# Changing an antibody Fv against a clostridial DUF1540 protein

Our target is a DUF1540 domain-containing protein from Clostridium: MTKLKCDACSCAYNNDYYCCIDSIQVGGREATHKSSTCCDSFAEKSGAMSNSNQRSNPEMVVGCEATNCVYNANHKCDASEICISGDHACKPRETECATFHCK

We start from this Fv, with residues numbered sequentially along each chain: VH: EVQLVESGGGVVQPGRSLRLSCAASEFTSGNYAMHWVRQAPGKGLEWVALIPPGVGVEYYADSVKGRFTISRDNSKNTLYLQMNSLRAEDTAVYYCARKTGPEYISYRAMDVWGQGTTVTVSS VL: EIVMTQSPAFMSATPGDKVNISCKASQDVDRNVNWYQQKPGEAAIFIIQEADLLQPGISPRFSGSGYGTDFTLTINNIESEDAAYYFCLQTDDNAFTFGGGTKVEIK

Backbone model:
């Protein structure tokens, strides 16, 4: 389990800098820098969605395709805490894993 | 074996409504983003809607926005598509599809598809 | 909305041929294009993820390439079982769009 903080406030799953879903996938299968990673689970907040059932979950399962990251263990993140950045993001690739560190 | 089975298709008049169901077996569909995709007779595939796992924002193709509603009932392991104000151009085979990876959620792929249910909108 | 323009719409091939199917995006989609195979009356089968990742269980005769706006699915040494519709799908934003499809027939 990894503690997740997220500044992508435009994400439908963001509640007060925490994520409301049980797991995320970090993309960037060939990334050598954090800017080449992303939160593949990002979803831009839009029209018909109700947020009344959202729960903040500071700890979750983090899947990760960025095998060049020192925290990647068999396509899972083994860091105790990570940060997803994406201020003003409108799509997944405008986000990044700010905790990424290349081997 | 992981399966998706669609039902609820039929022949309806323009302006009417129809509700499609997609029953999932051998996996917990509430842990996945789920999709509806349609294919008009002799035509290509058209993505229709996405519902993310858990609480999240549904997404719709422009062609159906405001008329269709995707939903799910996790206690029944079932996905739904409510289709209102049906038009002749909504005539298609409707497929439900699962997004890849139960514990590694990615919005980028649809790996398991049902066999489809046919909707015909004609007068 | 991101438009995916697929070409050719139809082709006929002889067993053993190398076949290329093109998919062009109306805007930069990075590598976020998937490819699907659909035989008549059947559900689509996922073959290529993110431009070039061949899916498990899919013949290595299939490969994909591309970045940005131009993408290609390649079928090497085509076989009669490869007769199908092929579709690209962009997933760069949350509103996905398919290409128009390419029908491949084998003589």
């Amino acid at each position: 389990m990894t503690k997740l903080k997220c500044d992508a406030c435009s994400c439908a799953y963001n509640n007060d800098y925490y994520c409301c879903i049980d797991s995320i996938q970090v993309g960037g299968r060939e990334a050598t820098h954090k800017s080449s990673t992303c939160c593949d689970s990002f979803a831009e907040k839009s029209g018909a969605m109700s947020n009344s059932n959202q729960r903040s979950n500071p700890e979750m399962v983090v899947g990760c395709e960025a095998t060049n990251c020192v925290y990647n263990a068999n396509h899972k993140c083994d860091a105790s805490e990570i940060c997803i950045s994406g201020d003003h993001a409108c799509k997944p690739r405008e986000t990044e894993c700010a905790t990424f560190h290349c081997k | 074996e992981v399966q998706l089975v669609e039902s609820g298709g039929g022949v309806v008049q323009p302006g009417r409504s129809l509700r499609l169901s997609c029953a999932a077996s051998e996996f917990t569909s509430g842990n996945y983003a789920m999709h509806w995709v349609r294919q008009a007779p002799g035509k290509g595939l058209e993505w229709v809607a996405l519902i993310p796992p858990g609480v999240g924002v549904e997404y719709y193709a422009d062609s159906v926005k405001g008329r269709f509603t995707i939903s799910r009932d996790n206690s029944k392991n079932t996905l739904y598509l409510q289709m209102n104000s049906l038009r002749a151009e909504d005539t298609a085979v409707y497929y439900c599809a699962r997004k890849t990876g139960p514990e590694y959620i990615s919005y980028r792929a649809m790996d398991v598809w049902g066999q489809g249910t046919t909707v015909t909108v004609s007068s | 909305e991101i438009v995916m323009t697929q070409s050719p719409a139809f082709m006929s091939a002889t067993p053993g041929d190398k076949v290329n199917i093109s998919c062009k995006a109306s805007q930069d989609v990075d590598r976020n294009v998937n490819w699907y195979q659909q035989k008549p009356g059947e559900a689509a089968i996922f073959i290529i993820q993110e431009a070039d990742l061949l899916q498990p269980g899919i013949s290595p005769r299939f490969s994909g390439s591309g970045y940005g706006t131009d993408f290609t699915l390649t079928i090497n040494n085509i076989e009669s079982e490869d007769a199908a519709y092929y579709f690209c799908l962009q997933t760069d934003d949350n509103a996905f769009t398919f290409g128009g499809g390419t029908k491949v027939e084998i003589k």

Every structure and binding outcome we discuss is predicted by computation, not measured.

## Step 1: VH Gly56Asn

We begin in CDR-H2, where VH Gly56 grazes the target's Tyr13 and Met49. With asparagine there, the design is superior by the score and becomes our baseline. Asn56 rests against Met49, and neighbouring VH Val55 gains contact with target Ala12. A side chain here probably helps seat the loop.

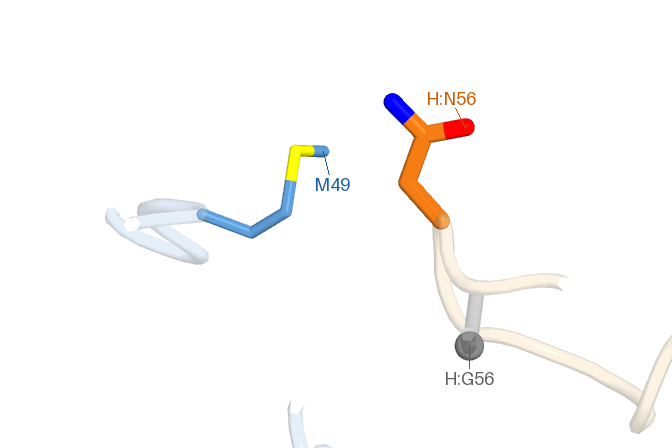
VH Gly56Asn beside target Met49, with the old binder laid onto the new pose, the old residue gray, the new orange and the target blue. In every panel, a dashed line is a polar contact in that particular model; some don't hold up in repeat predictions, and the text doesn't count them.

## Step 2: VH Ile105Ser

In CDR-H3, VH Ile105 only brushes target Gln25. Serine is predicted to be neutral, so we keep isoleucine. The smaller, polar residue does settle against Gln25, but that may merely offset the lost hydrophobic surface.

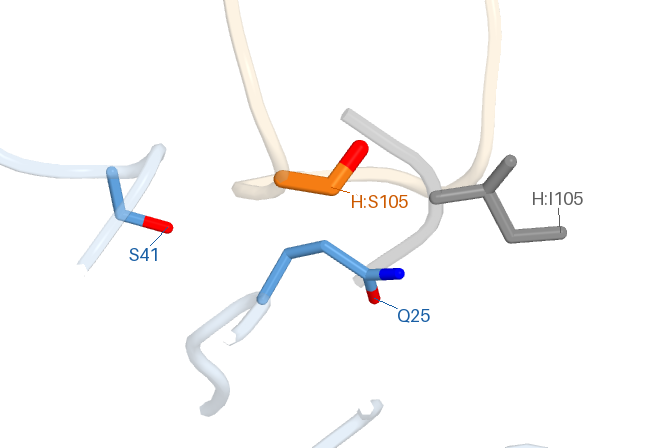
VH Ile105Ser with target Gln25 and Ser41, the old binder overlaid on the new pose.

## Step 3: VL Val29Leu

Over in CDR-L1, VL Val29 makes glancing contact with target Arg93. Leucine comes out about level by the score, and the baseline stays. The contact remains just as faint, so the extra carbon apparently finds nothing useful.

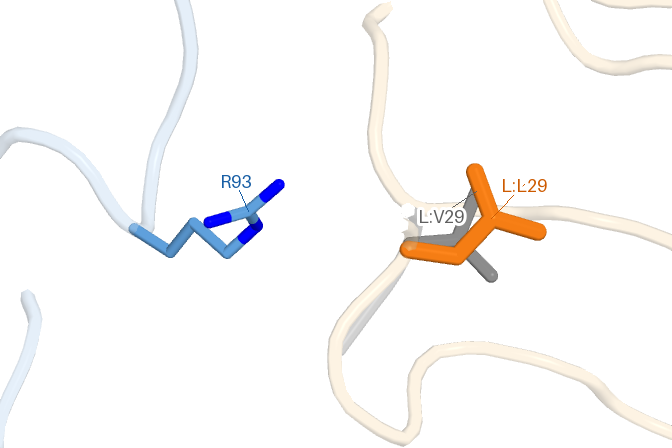
VL Val29Leu near target Arg93.

## Step 4: VL Asp92Asn

Now consider VL Asp92 in CDR-L3, which forms salt bridges with target Lys91 and Arg93 and also lies against that arginine. Asparagine is predicted to be strongly deleterious, and we keep aspartate. The complex can no longer be modelled with confidence, leaving us no new contacts to read. Since asparagine keeps the size but removes the charge, we infer that this charge pairing anchors the interface.

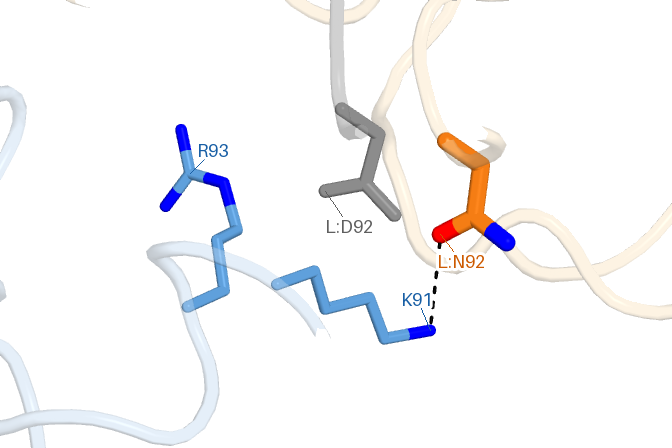
VL Asp92Asn with target Lys91 and Arg93.

## Step 5: VH Tyr104Phe/VL Asp30Gly

In the baseline, VH Tyr104 of CDR-H3 leans on target Lys76, and its backbone hydrogen-bonds to target Gln25. VL Asp30, in CDR-L1, lies against target Arg93. Together, the changes are predicted to be beneficial, and we carry both forward.

Phe104 nestles among the target's strand residues Ser23, Ile24, Gln25, Val61, Val62 and Gly63, while still reaching Lys76. VH Ile105 gains packing against target Ile21 and Ser41, plus a backbone hydrogen bond to the latter. Meanwhile, Gly30 hardly reaches Arg93, and VH Arg108 loses contact with target Pro92. Shedding the hydroxyl plausibly lets the ring fit a partly hydrophobic patch, though we cannot credit either change alone.

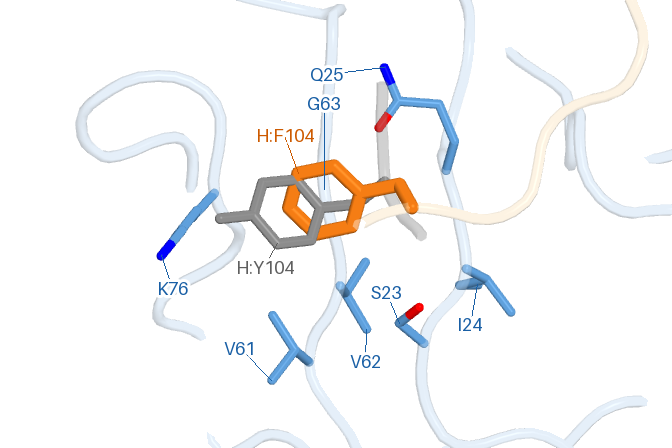
VH Tyr104Phe among target Ser23, Ile24, Gln25, Val61, Val62, Gly63 and Lys76.

## Step 6: VH Gly54Phe/VL Asn32Tyr

VH Gly54 in CDR-H2 skims target Tyr13 and Gln54, while VL Asn32 in CDR-L1 just reaches target Arg93. The doubly changed design is superior by the score and becomes the baseline.

Phe54 meets target Ile21, and Tyr32 lies against Arg93. VH Arg108 regains target Pro92, and VL Asp28 adds a salt bridge to Arg93. Aromatic rings suit both aliphatic side chains and arginine's flat charged group, so either change, or both, could be responsible.

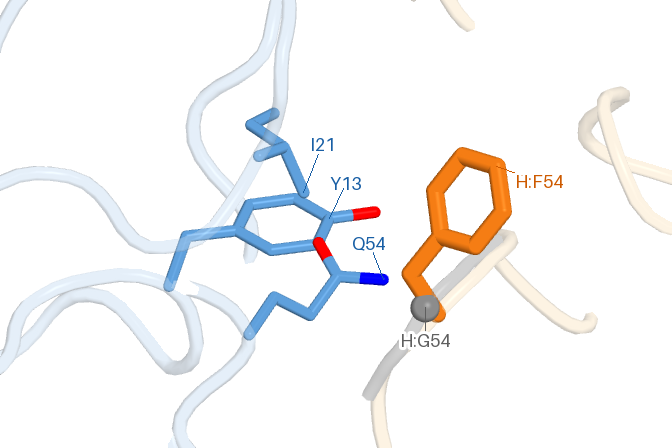
VH Gly54Phe with target Tyr13, Ile21 and Gln54.

## Step 7: VH Gly101Asn/VH Ser106Thr

Back in CDR-H3, VH Gly101 has no lasting contact with the target, and VH Ser106 grazes target Asp40. This pair is predicted to be neutral, and we adopt neither. Asn101 finds no steady partner and Thr106 still only grazes Asp40, which probably explains why.

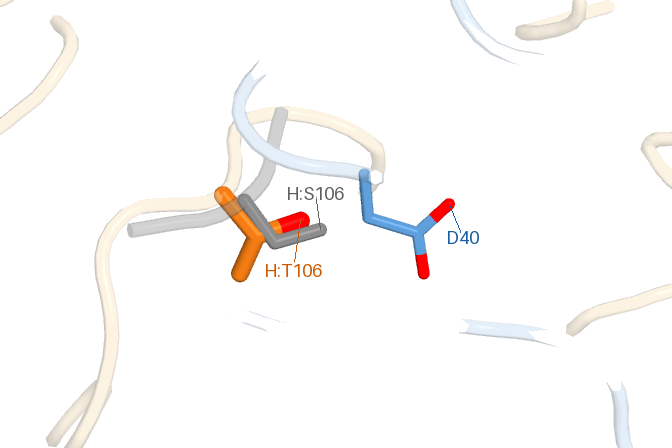
VH Ser106Thr near target Asp40.

## Step 8: VH Asn31Arg/VH Glu58Lys

What about adding positive charge? Neither VH Asn31 in CDR-H1 nor VH Glu58 in CDR-H2 touches the target consistently. By the score, the result roughly ties with the baseline, which we retain.

Arg31 forms a salt bridge with target Asp22, Lys58 remains unengaged, and VH Val57 picks up target Lys45. Perhaps the new bridge only repays the cost of taking water away from its charges.

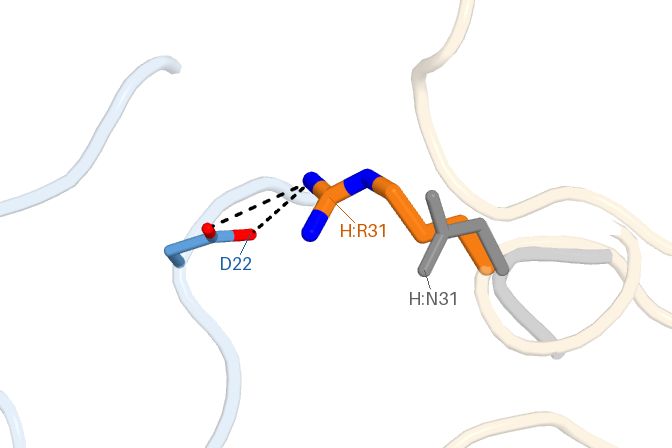
VH Asn31Arg with target Asp22.

## Step 9: VH Glu58Lys/VH Ser106Thr

Here two familiar changes meet, at the unengaged VH Glu58 and at VH Ser106, on the fringe of target Asp40. The prediction is neutral, so the baseline stands. Neither new residue adds a contact. VH Ile105 and VH Tyr107 lose their packing against target Ser41 and Phe42, respectively, apparently at little cost.

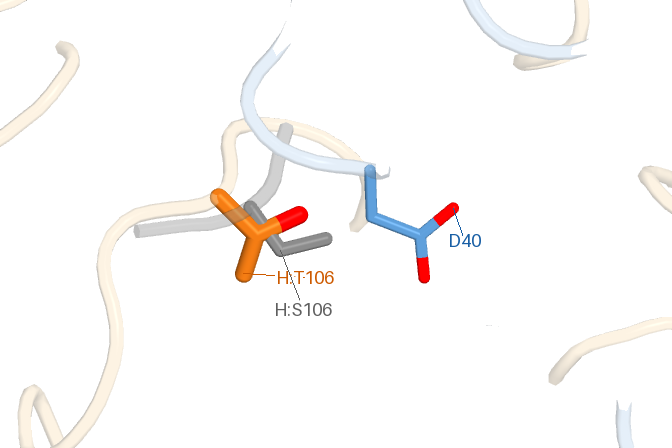
Target Asp40 beside VH Ser106Thr.

## Step 10: VH Ser106Tyr/VL Gly30Gln

Next, two small residues grow: VH Ser106, which brushes target Asp40, and VL Gly30, which brushes target Arg93. This design is inferior by the score, and we set it aside.

Tyr106 now presses against Asp40, and Gln30 against Arg93. VH Val57 contacts target Lys45, and VL Asn94 gains a hydrogen bond to target Glu44. But notice the losses: VL Asp28's salt bridge to Arg93, VH Arg108's packing against Asp40, and VH Tyr59's against target Ala43. The added bulk may displace more useful interactions, though we cannot tell which change is responsible.

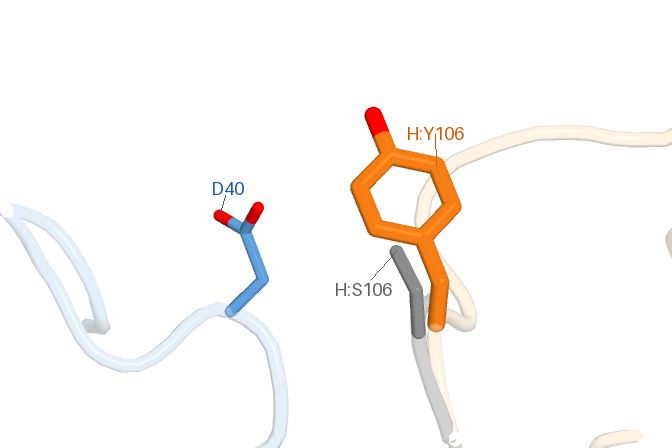
VH Ser106Tyr with target Asp40.

## Step 11: VH Asn31Arg

We return to VH Asn31, which has no steady partner on the target, and change it alone. Arginine is predicted to be neutral and is not carried forward. Its salt bridge to target Asp22 reappears, while VL Asp52 comes near the like-charged target Glu30. With or without Lys58, then, this bridge brings no net predicted gain.

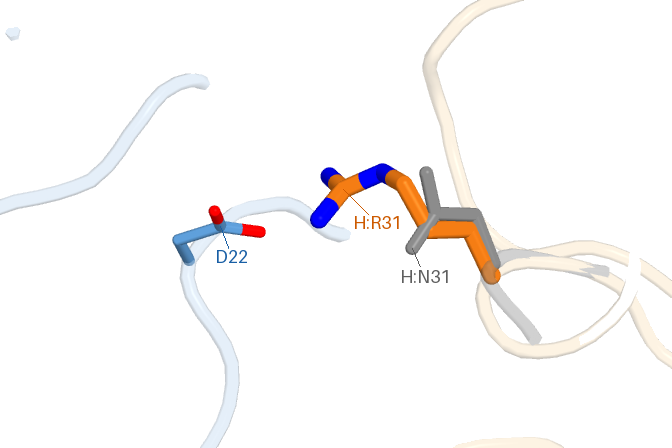
Target Asp22 beside VH Asn31Arg.

## Step 12: VH Asn56Phe/VH Tyr59Phe

By now VH Asn56 only skims target Met49. Also in CDR-H2, VH Tyr59 rests on target Ala43 and hydrogen-bonds to the backbone of target Glu44. Two phenylalanines leave us about even by the score, and the baseline holds.

Phe56 lightly touches target Ser50 and Asn51, Phe59 lies against Ala43 and Glu44, and VL Asp52 again approaches target Glu30. Ring packing may compensate for the missing hydrogen bond.

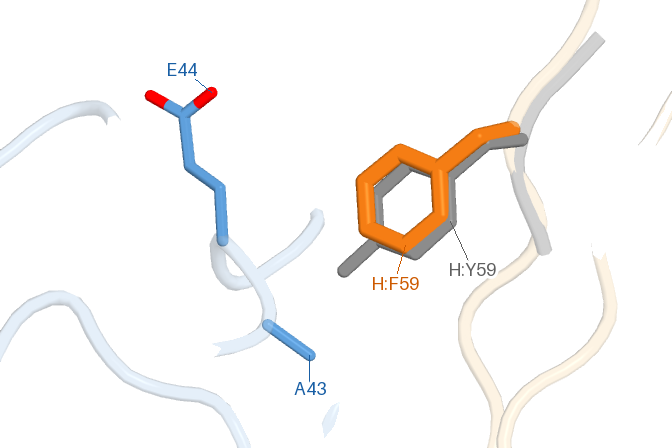
VH Tyr59Phe with target Ala43 and Glu44.

## Step 13: VH Ser106Thr

Now VH Ser106, at the edge of target Asp40, changes by itself. Threonine is predicted to be neutral, so serine stays. The contact is still marginal, suggesting that an extra methyl group fits but contributes little.

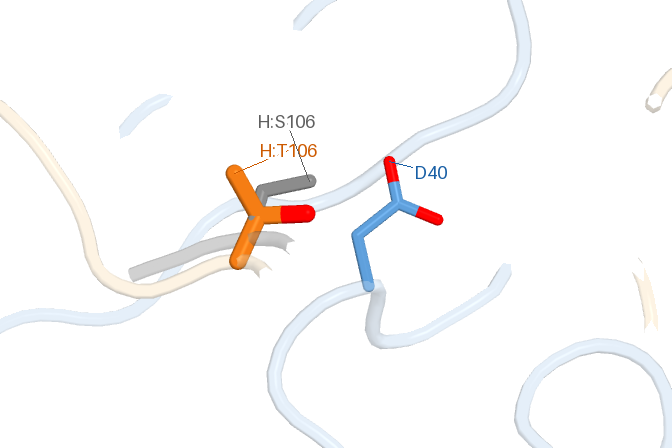
VH Ser106Thr alongside target Asp40.

## Step 14: VH Gly101Asn

We likewise isolate the change at VH Gly101, which makes no sustained target contact. Asparagine is neither superior nor inferior by the score, and we keep glycine. It finds no partner either, so this position seems to matter little for recognition.

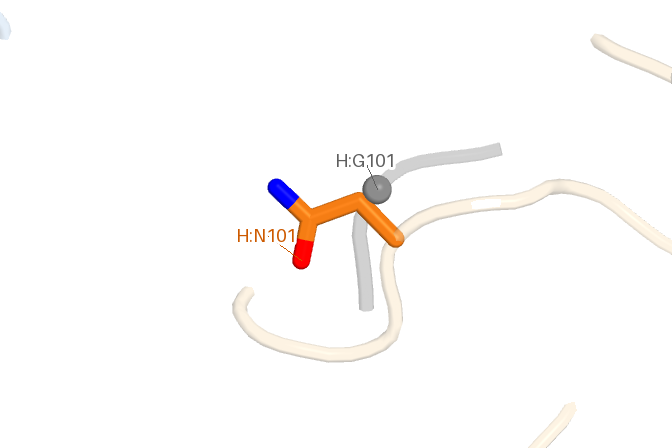
VH Gly101Asn, with no target residue close enough to draw.

## Step 15: VH Ile105Thr/VL Asn94Ile

VH Ile105 now sits against target Ile21 and Ser41, with its backbone hydrogen-bonded to Ser41. In CDR-L3, VL Asn94 hydrogen-bonds to the backbone of target Phe42 and Glu44. Changing both is predicted to be deleterious, and we keep neither change.

Thr105 preserves the backbone bond but loses the packing, while Ile94, whose side chain cannot hydrogen-bond, disengages. VH Phe104, Tyr107 and Arg108 also lose packing against target Ile24, Ser41 and Asp40, respectively. Either change could be loosening the interface. Remember that serine was tolerated at VH 105, although that was before isoleucine acquired these contacts.

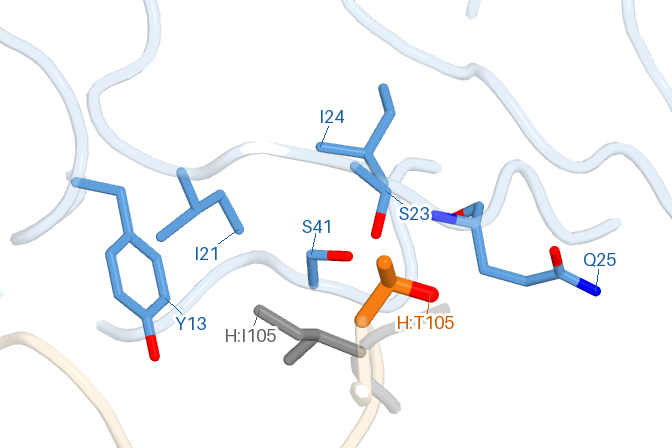
VH Ile105Thr with target Tyr13, Ile21, Ser23, Ile24, Gln25 and Ser41.

## What this target wants from a binder

Our best design is the baseline from step 6, carrying VH Gly54Phe/Gly56Asn/Tyr104Phe and VL Asp30Gly/Asn32Tyr. It is far superior to the start by the score, and its interface is predicted with moderate confidence.

Here is its sequence: VH: EVQLVESGGGVVQPGRSLRLSCAASEFTSGNYAMHWVRQAPGKGLEWVALIPPFVNVEYYADSVKGRFTISRDNSKNTLYLQMNSLRAEDTAVYYCARKTGPEFISYRAMDVWGQGTTVTVSS VL: EIVMTQSPAFMSATPGDKVNISCKASQDVGRYVNWYQQKPGEAAIFIIQEADLLQPGISPRFSGSGYGTDFTLTINNIESEDAAYYFCLQTDDNAFTFGGGTKVEIK

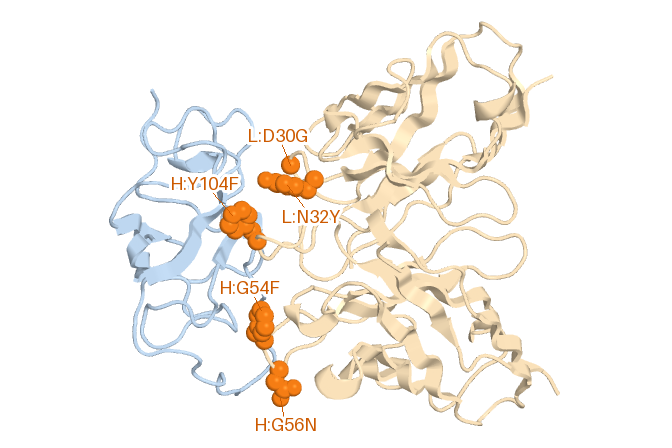
The whole final complex, with the target pale blue, the binder pale orange and side chains that differ from the start as orange spheres.

So what do the predictions favor? On VL, they favor acidic residues facing the target's basic ones. The clearest case is Asp92, opposite target Lys91 and Arg93. In the model, VL Asp28 also pairs with Arg93, and VL Glu50 and Asp52 with target Arg29, though we have not varied those.

On VH, they favor hydrophobic packing, with Phe104 on the target's strands and Phe54 and Ile105 against target Ile21. VH Asn56 helps when introduced, and VH Tyr107 and Arg108 supply modelled polar contacts to target Tyr13 and Asp40, respectively. The favored design also has aromatic VL Tyr32 against Arg93 and polar VL Asn94 against the target backbone. Our evidence for these two, and for the hydrophobic trio, comes from paired changes.

The predictions argue against neutralizing VL Asp92, putting bulky residues at VH 106 and VL 30 together, or giving up both the VH Ile105 packing and the VL Asn94 hydrogen bonds. They offer no reward for the changes tried at VH 31, 58 and 101, even when a new salt bridge appears.